Mutational analysis of an antibody Fv designed against Mediator subunit 31

The target was Mediator of RNA polymerase II transcription subunit 31, a component of the eukaryotic Mediator complex. The modelled site was a largely helical surface of aromatic and aliphatic side chains, interspersed with charged ones.

Target sequence: MELPTDDIRFQIELEFIQCLASPSYLNHLAINRYFEDPVFLNYLTYLKYWKKPEYAKYINYPHALTFLDLLDDEKFRQMIAHDSFRDMVHAQQGLHWLHFLNNRQKEGATPVDATME

Starting Fv: VH: EVQLQESGPSLVKPSQTLSLTCSVTGDSITYGFWSWIRKFPGNKLEYMGYIFGYDRTGYHPSLKSRISITRDTSKNQYYLQLNSVTTEDTATYYCASRKPGVWGAGTTVTVSS VL: DIVLTQSPATLSVTPGDSVSLSCRASQSVRDLLHWYQQKSHESPRLLIKYATTLQSGIPSRFSGSGSGTDFTLSINSVETEDFGMYFCQQSYSEPPTFGGGTKLEIK

Backbone model:
Amino acid sequence: MELPTDDIRFQIELEFIQCLASPSYLNHLAINRYFEDPVFLNYLTYLKYWKKPEYAKYINYPHALTFLDLLDDEKFRQMIAHDSFRDMVHAQQGLHWLHFLNNRQKEGATPVDATME
Amino acid sequence: EVQLQESGPSLVKPSQTLSLTCSVTGDSITYGFWSWIRKFPGNKLEYMGYIFGYDRTGYHPSLKSRISITRDTSKNQYYLQLNSVTTEDTATYYCASRKPGVWGAGTTVTVSS
Amino acid sequence: DIVLTQSPATLSVTPGDSVSLSCRASQSVRDLLHWYQQKSHESPRLLIKYATTLQSGIPSRFSGSGSGTDFTLSINSVETEDFGMYFCQQSYSEPPTFGGGTKLEIK
């Protein structure tokens, strides 16, 4: 897996990976069948390099990496296409935000925007 | 509405490099998968390759040694370069979205002395 | 590579006839099979995506069916504007591949 060496590539990929924190965006990707393109799935695998500490520190929405891992699961990719499942994930994300804020207050971190489109 | 338009020479000599431009309007090329496809005499279609993101590309194995797909997001254009062409590269060349959907009108390129 | 075999190669019909075009894949492509129309001097036009989904703006006389290896494009009551070439394309496996086409022509 090749790591980015270019400021423009870094910025584009950071912007994209943070969009994965949005259940609405994941729903959009599923409805438009992006998860059925093997090249797109390979790109999601490539983006896992953001889990390394030297890259993860730039991510404002840490649960984006959790969703990136969940996208390995074909069942999750199929389920996120359904509006009811999207809404349930969004509500669960609200609970994760509460737990996340409590943990981040102990560590001095900034809250993640749950309404990101 | 998304529109794609191919441009470049209609005649290229053998052993030279074929260079084509795809101009895209109605959508930004920054985040999409953008393809080159060619149609040979006799109506056979071949998927040549794609570009995605800043510089991620994938190429048909038979072309991998001599093909290059690049892009310029400031011009909203992406490009095909095919090196060392032969008469077997004579075809109509299309740019297209990789997702099922929109194709350009095509440009016919003849490789001949 | 996945080979897509279209039949028949040529189909001659009178306007008003209903027709079916076949596309057979050498291995399963699930529902990742798409149908295009190409008229003379025009770019290919997407008709059906994902085996059965009618593309926006395409007349309802077009429909698609099948999954796995056997796929059919149906045209109910062919109109004069429908004559031209029809191609299937799979997007399941790299590289994407196309069928050899079916020419729909006036009898």

All structures and binding outcomes were computational estimates, and none was measured. Numbering is sequential along each chain and follows no antibody scheme. Binder residues carry the prefix VH or VL, and residues without one belong to the target.

In the starting model, VH Y31 and VH Y54 lay against the helix bearing I12, while VH F33, VH Y50, VH F52 and VH R56 together covered V39, F40, Y43 and Y46. Salt bridges joined VH D55 to R9, VH R98 to D37 and VL D31 to R33. Each design was built on, and compared with, the best one so far, termed the baseline.

Design 1. For the VH F52Y/K99R variant, predicted affinity improved. In CDR-H2, the tyrosine kept the phenylalanine's contact with Y43 and added V39. In CDR-H3, the arginine rested on Y34 as the lysine had, but also reached N32 and hydrogen-bonded to its backbone, plausibly because it is longer and offers more donors. VH F33 also gained contact with Y43. Neither mutation was tested alone, and both entered the baseline.

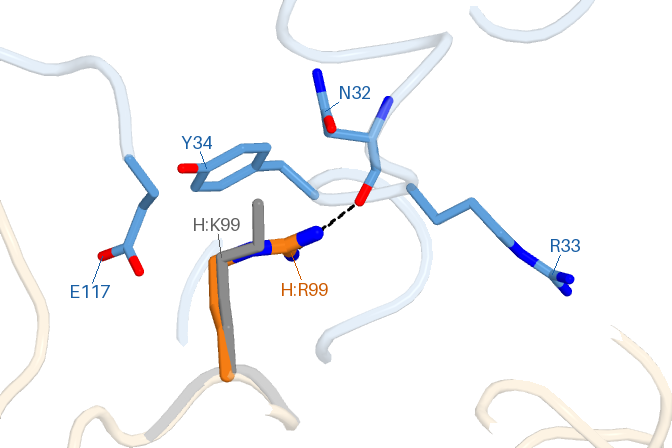
VH K99R near N32, R33 and Y34, with the old binder overlaid on the new pose (old side chain gray, new orange, target residues blue). Only one of the repeated predictions is pictured each time, with dashes for its possible hydrogen bonds; the discussion ignores those that don't recur across predictions.

Design 2. VH F33A/R99F was predicted to leave the Fv far less able to bind. Alanine removed the CDR-H1 ring that had lain against V39, F40 and Y43, and the phenylalanine side chain could not donate the hydrogen bond to N32. The complex could not be modelled reliably, so these losses were only inferred causes.

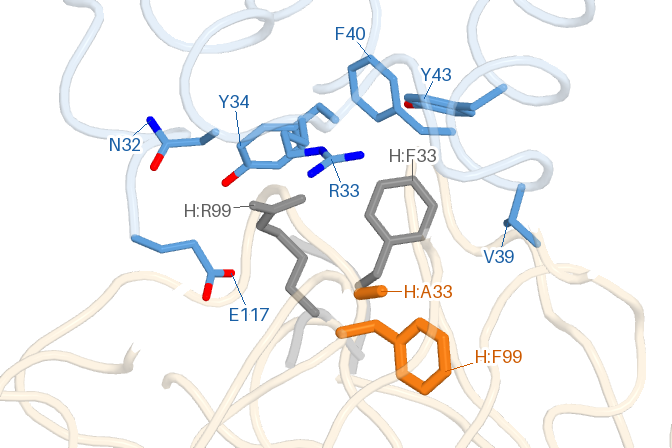
VH F33A/R99F on the earlier pose, with N32, Y34, V39, F40 and Y43.

Design 3. Introduced into the baseline, VH Y31F/Y54S severely impaired predicted binding. VH Y31 had contacted I12, E15 and F16, with a hydrogen bond to E15, and VH Y54 had covered P4, I8, R9 and I12. No dependable structure emerged. Phenylalanine sacrificed only a hydroxyl, whereas serine gave up a whole ring, arguably the greater loss.

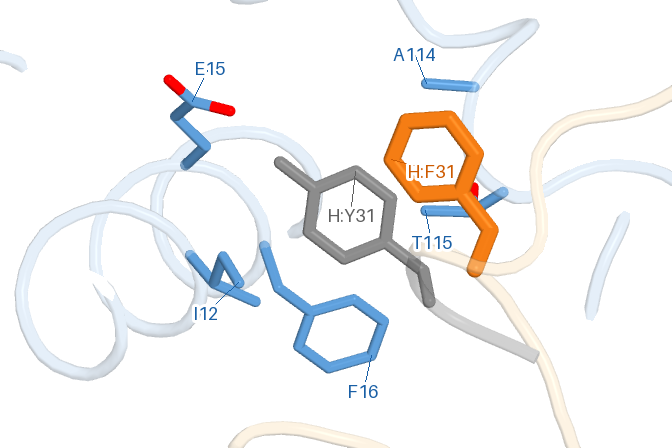
VH Y31F on the earlier pose, with I12, E15 and F16.

Design 4. The Fv carrying VH R98Y/R99L fell far short of the baseline in computed binding. Replacing both CDR-H3 arginines with neutral residues removed the groups that had paired with D37 and the N32 backbone. This region may favor cationic donors, although the variant's placement was too uncertain to confirm it.

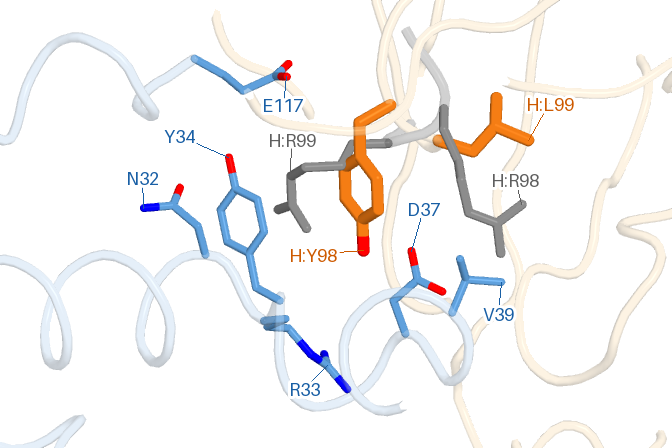
VH R98Y/R99L on the earlier pose, with N32, Y34, D37 and V39.

Design 5. For VH Y31V/R99I, predicted affinity declined sharply. No reliable binding mode was found. Short, β-branched side chains probably could neither span I12, E15 and F16 as the ring had, nor replace the arginine's contacts with N32 and Y34.

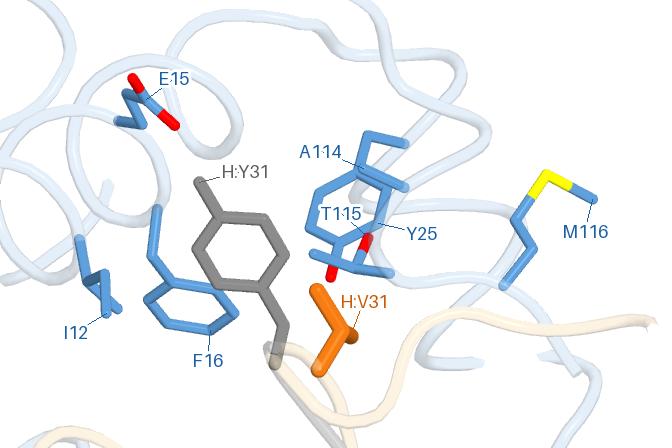
VH Y31V on the earlier pose, with I12, E15, F16 and Y25.

Design 6. VH Y50W/Y52N with VL Y50F was expected to make the Fv a much weaker binder. VH Y50 had touched V39, VH Y52 both V39 and Y43, and VL Y50 had lain against R33. Tryptophan may have crowded V39 while asparagine left Y43 less covered, but without a trustworthy model the cause remained open.

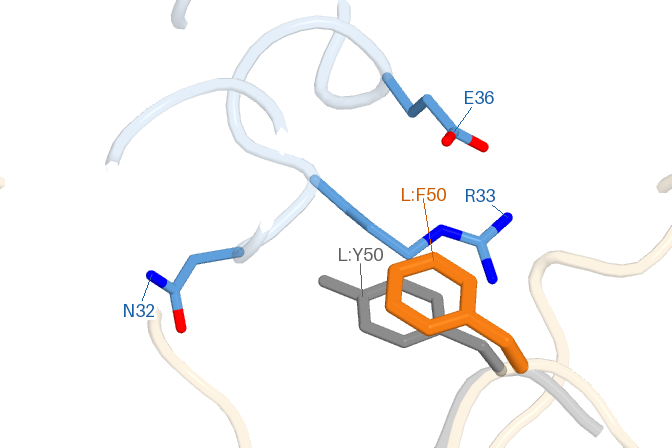
VL Y50F on the earlier pose, with N32, R33 and E36.

Design 7. Swapped into the baseline, VH D27N/Y31D/F33A greatly weakened modelled binding. VH D27 had made no persistent contact, but the other mutations stripped CDR-H1 of both interface rings and put a carboxylate where it might repel E15. The Fv could not be placed with confidence.

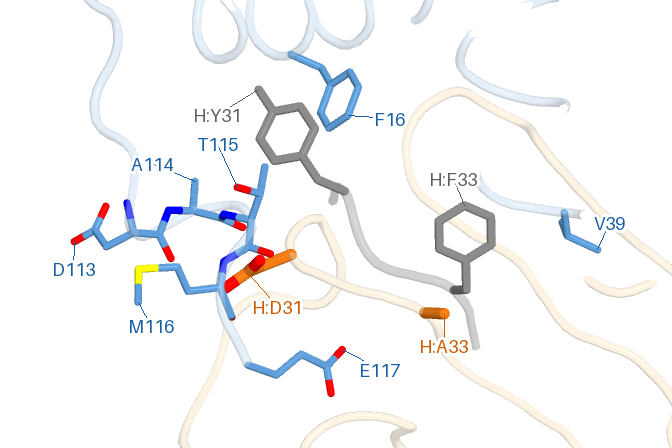
VH Y31D/F33A on the earlier pose, with F16, V39 and the target's C-terminal residues.

Design 8. The Fv bearing VH F33L/R99Q was predicted to underperform the baseline by a wide margin. Its geometry was unresolved. Leucine remained hydrophobic and glutamine could still donate a hydrogen bond, suggesting that the flat ring against F40 and Y43, the arginine's reach and charge near N32, or both, had mattered.

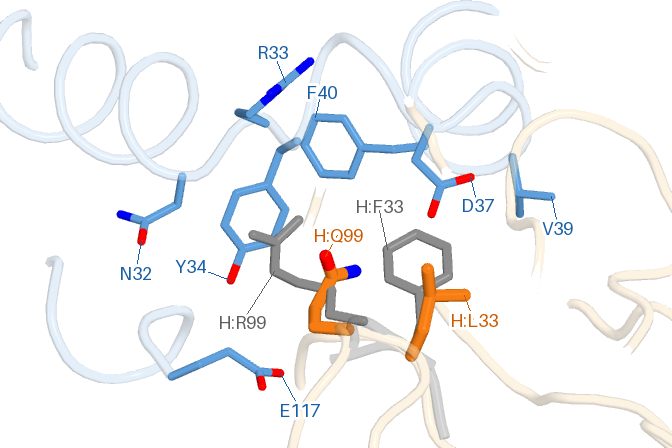
VH F33L/R99Q on the earlier pose, with N32, Y34, V39 and F40.

Design 9. For VH S28I/Y31D, computed affinity dropped steeply. No credible complex was obtained. Because VH S28 had lacked a stable target contact, the likelier cause was the exchange of a ring on I12, E15 and F16 for a small acid beside E15, as in design 7.

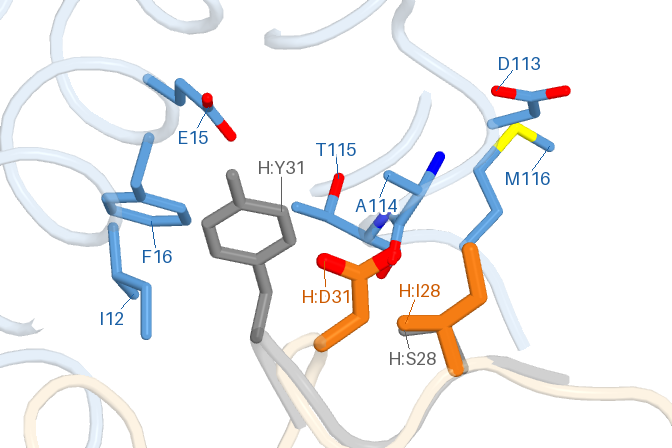
VH S28I/Y31D on the earlier pose, with I12, E15 and F16.

Design 10. VH S28A/Y54K with VL L32F was predicted to leave the Fv much less able to bind. Lysine replaced the ring on I8, R9 and I12 with a charge that R9 might repel, and phenylalanine added bulk where VL L32 had met E36. VH S28 had no regular partner to lose. The model was too uncertain to distinguish these effects.

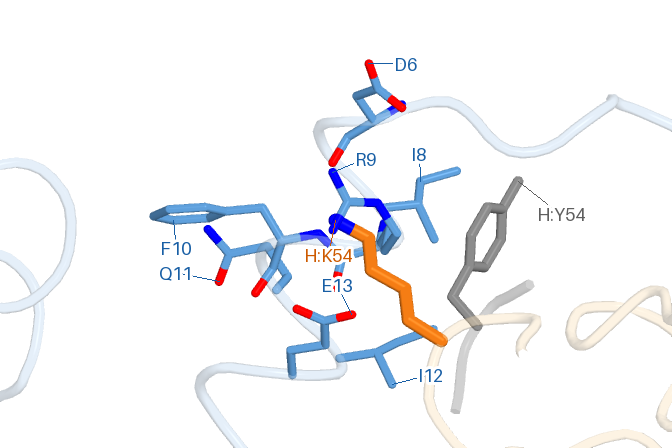
VH Y54K on the earlier pose, with I8, R9, I12 and E13.

Design 11. Placed in the baseline, VH R99K with VL S91R strongly impaired predicted binding. No reliable arrangement was found. The reversion gave up the arginine that had bonded to N32, but the starting Fv had formed an interface with lysine there. Suspicion therefore also fell on VL S91R, which put a long cation where serine had only grazed P38.

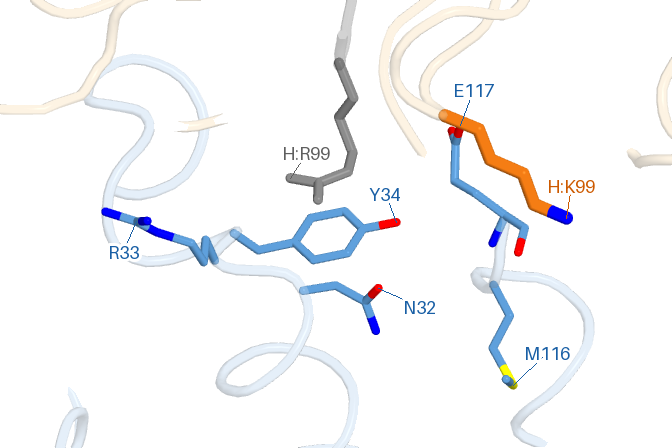
VH R99K on the earlier pose, with N32, R33 and Y34.

Design 12. The Fv carrying VH I29N/Y31F/R56F far outperformed the baseline, still design 1, in predicted binding. VH F31 lost the tyrosine's hydrogen bond to E15 and contact with I12, but stayed against E15 and F16 and reached C19. VH F56 kept the arginine's contacts with Y43 and Y46 and added N42, and a neutral ring may better suit those tyrosines. Neither residue at VH position 29 steadily engaged the target. Elsewhere, VH Y52 gained F40, VH T30 lost its packing against I12, and like charges drew together (VH D55 with E13, VL R30 with R33). No single mutation could be credited, although the result pointed to VH Y54S as the liability in design 3. All three were carried forward.

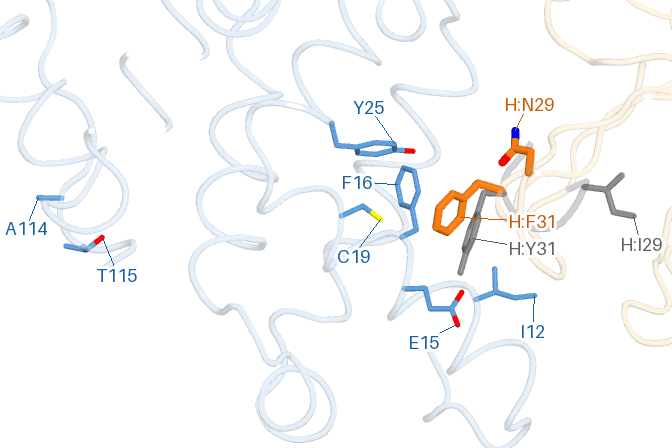
VH I29N/Y31F with I12, E15, F16, C19 and Y25.

Design 13. VH F33Y/G53A was expected to leave the Fv far less able to bind. VH F33 had nestled among Y34, F40 and Y43, whereas the tyrosine only brushed F40, suggesting that its hydroxyl was poorly accommodated. The alanine pressed on Y43, which the glycine had scarcely reached, and may have shifted the loop. VL R30 also lost both a salt bridge to E36 and its proximity to R33.

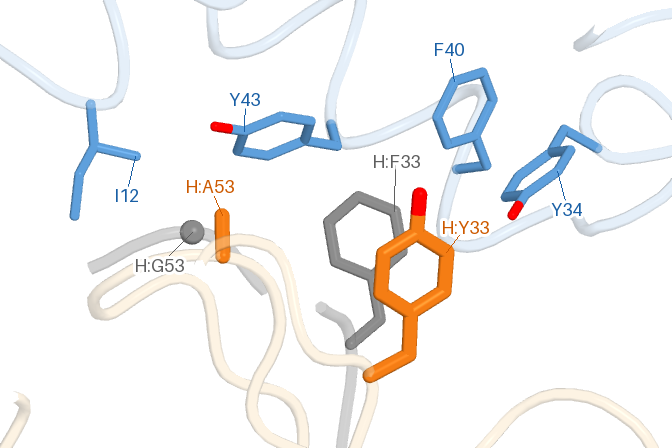
VH F33Y/G53A with I12, Y34, F40 and Y43.

Design 14. Introduced into the baseline, VH F56V with VL R30H markedly reduced computed binding. Valine retained Y43 and Y46 but lost N42. The histidine made no lasting contact, forfeiting the arginine's salt bridge to E36 while relieving its closeness to R33. Reduced packing and the missing ion pair may both have contributed.

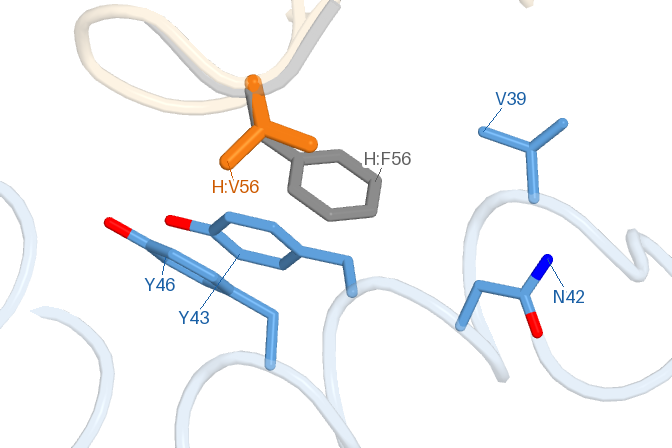
VH F56V with V39, N42, Y43 and Y46.

Design 15. For VH T30I with VL S91A, predicted affinity improved. The threonine had lightly touched E15, and the isoleucine skimmed both I12 and E15. The alanine gave up the serine's marginal contacts with E36 and P38. These small differences did not clearly explain the gain. Both mutations joined the baseline.

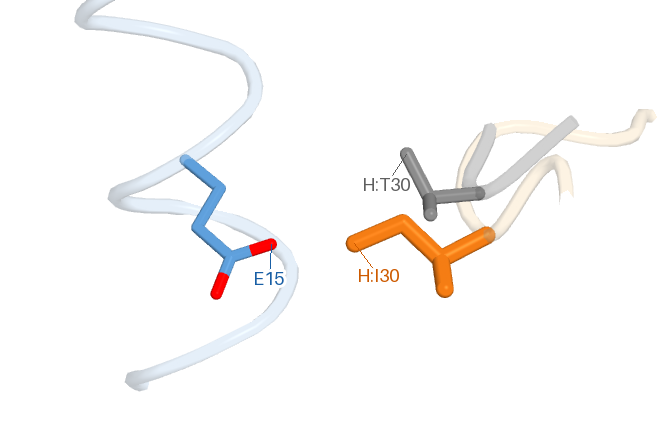
VH T30I beside E15.

Design 16. VH Y52R/G53Y was predicted to make the Fv a far poorer binder. In the baseline, VH Y52 hydrogen-bonded to D37 and lay against V39, F40 and Y43, a surface that arginine would probably cover less well. A tyrosine in place of VH G53 may also have crowded I12 and Y43 or strained the loop. No dependable model was available to check either inference.

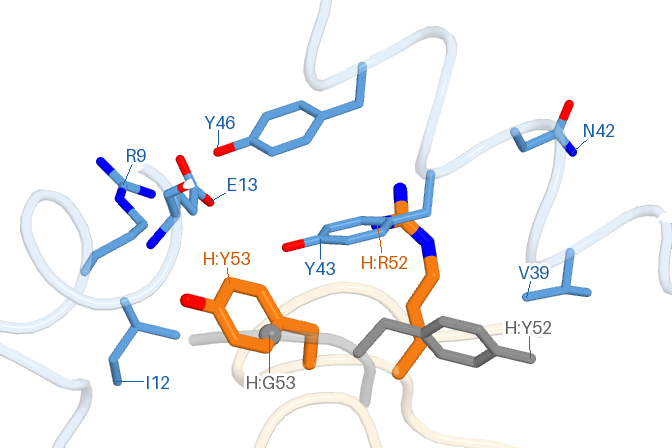
VH Y52R/G53Y with R9, I12, V39, Y43 and Y46.

Design 17. The Fv bearing VH I30N/Y52S/F56Y fell well below the baseline in modelled binding. Its position on the target was uncertain. Loss of the VH Y52 ring from V39, F40 and Y43 was a plausible cause, but could not be separated from the added hydroxyl near N42 and Y46 or the polar replacement near I12 and E15.

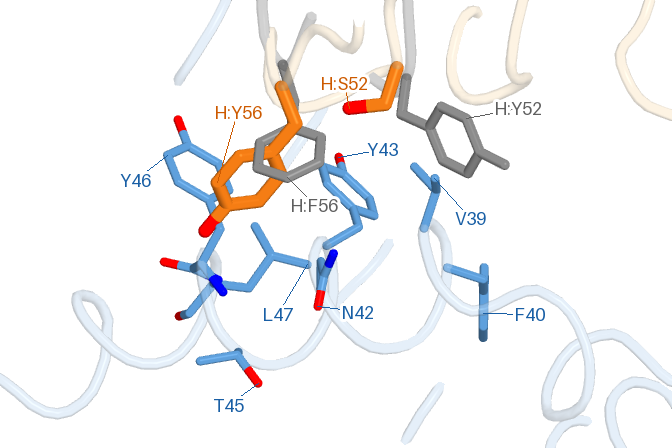
VH Y52S/F56Y on the earlier pose, with V39, F40, N42, Y43 and Y46.

Design 15 was the best overall, combining VH I29N/T30I/Y31F/F52Y/R56F/K99R with VL S91A. Its interface was modelled with confidence, and it was predicted to bind far better than the starting Fv.

Final Fv: VH: EVQLQESGPSLVKPSQTLSLTCSVTGDSNIFGFWSWIRKFPGNKLEYMGYIYGYDFTGYHPSLKSRISITRDTSKNQYYLQLNSVTTEDTATYYCASRRPGVWGAGTTVTVSS VL: DIVLTQSPATLSVTPGDSVSLSCRASQSVRDLLHWYQQKSHESPRLLIKYATTLQSGIPSRFSGSGSGTDFTLSINSVETEDFGMYFCQQAYSEPPTFGGGTKLEIK

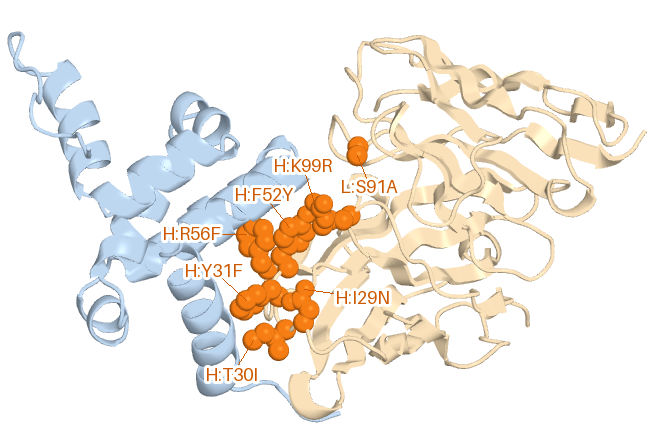
The final complex, with the target in pale blue, the binder in pale orange and side chains that differ from the start as orange spheres.

Taken together, the predictions favored an aromatic core in CDR-H1 and CDR-H2. VH F31 covered E15, F16 and C19, and VH Y54 covered I8, R9 and I12. VH F33, VH Y52 and VH F56 surrounded Y43, between them reaching Y34, V39, F40, N42 and Y46. Around this core, the favored designs kept polar partners: VH R98 and VH Y52 for D37, VH R99 for the N32 backbone, VH D55 for R9, VL D31 for R33 and possibly VL R30 for E36.

The predictions disfavored designs that replaced the core rings with small, aliphatic or charged residues, neutralized the CDR-H3 arginines, or enlarged VH position 53 or VL position 91. The value of a ring hydroxyl appeared to depend on its site, being dispensable at VH position 31, plausibly useful at VH position 52 and suspect at VH position 33. Because every design combined mutations, these preferences for individual positions remained inferences.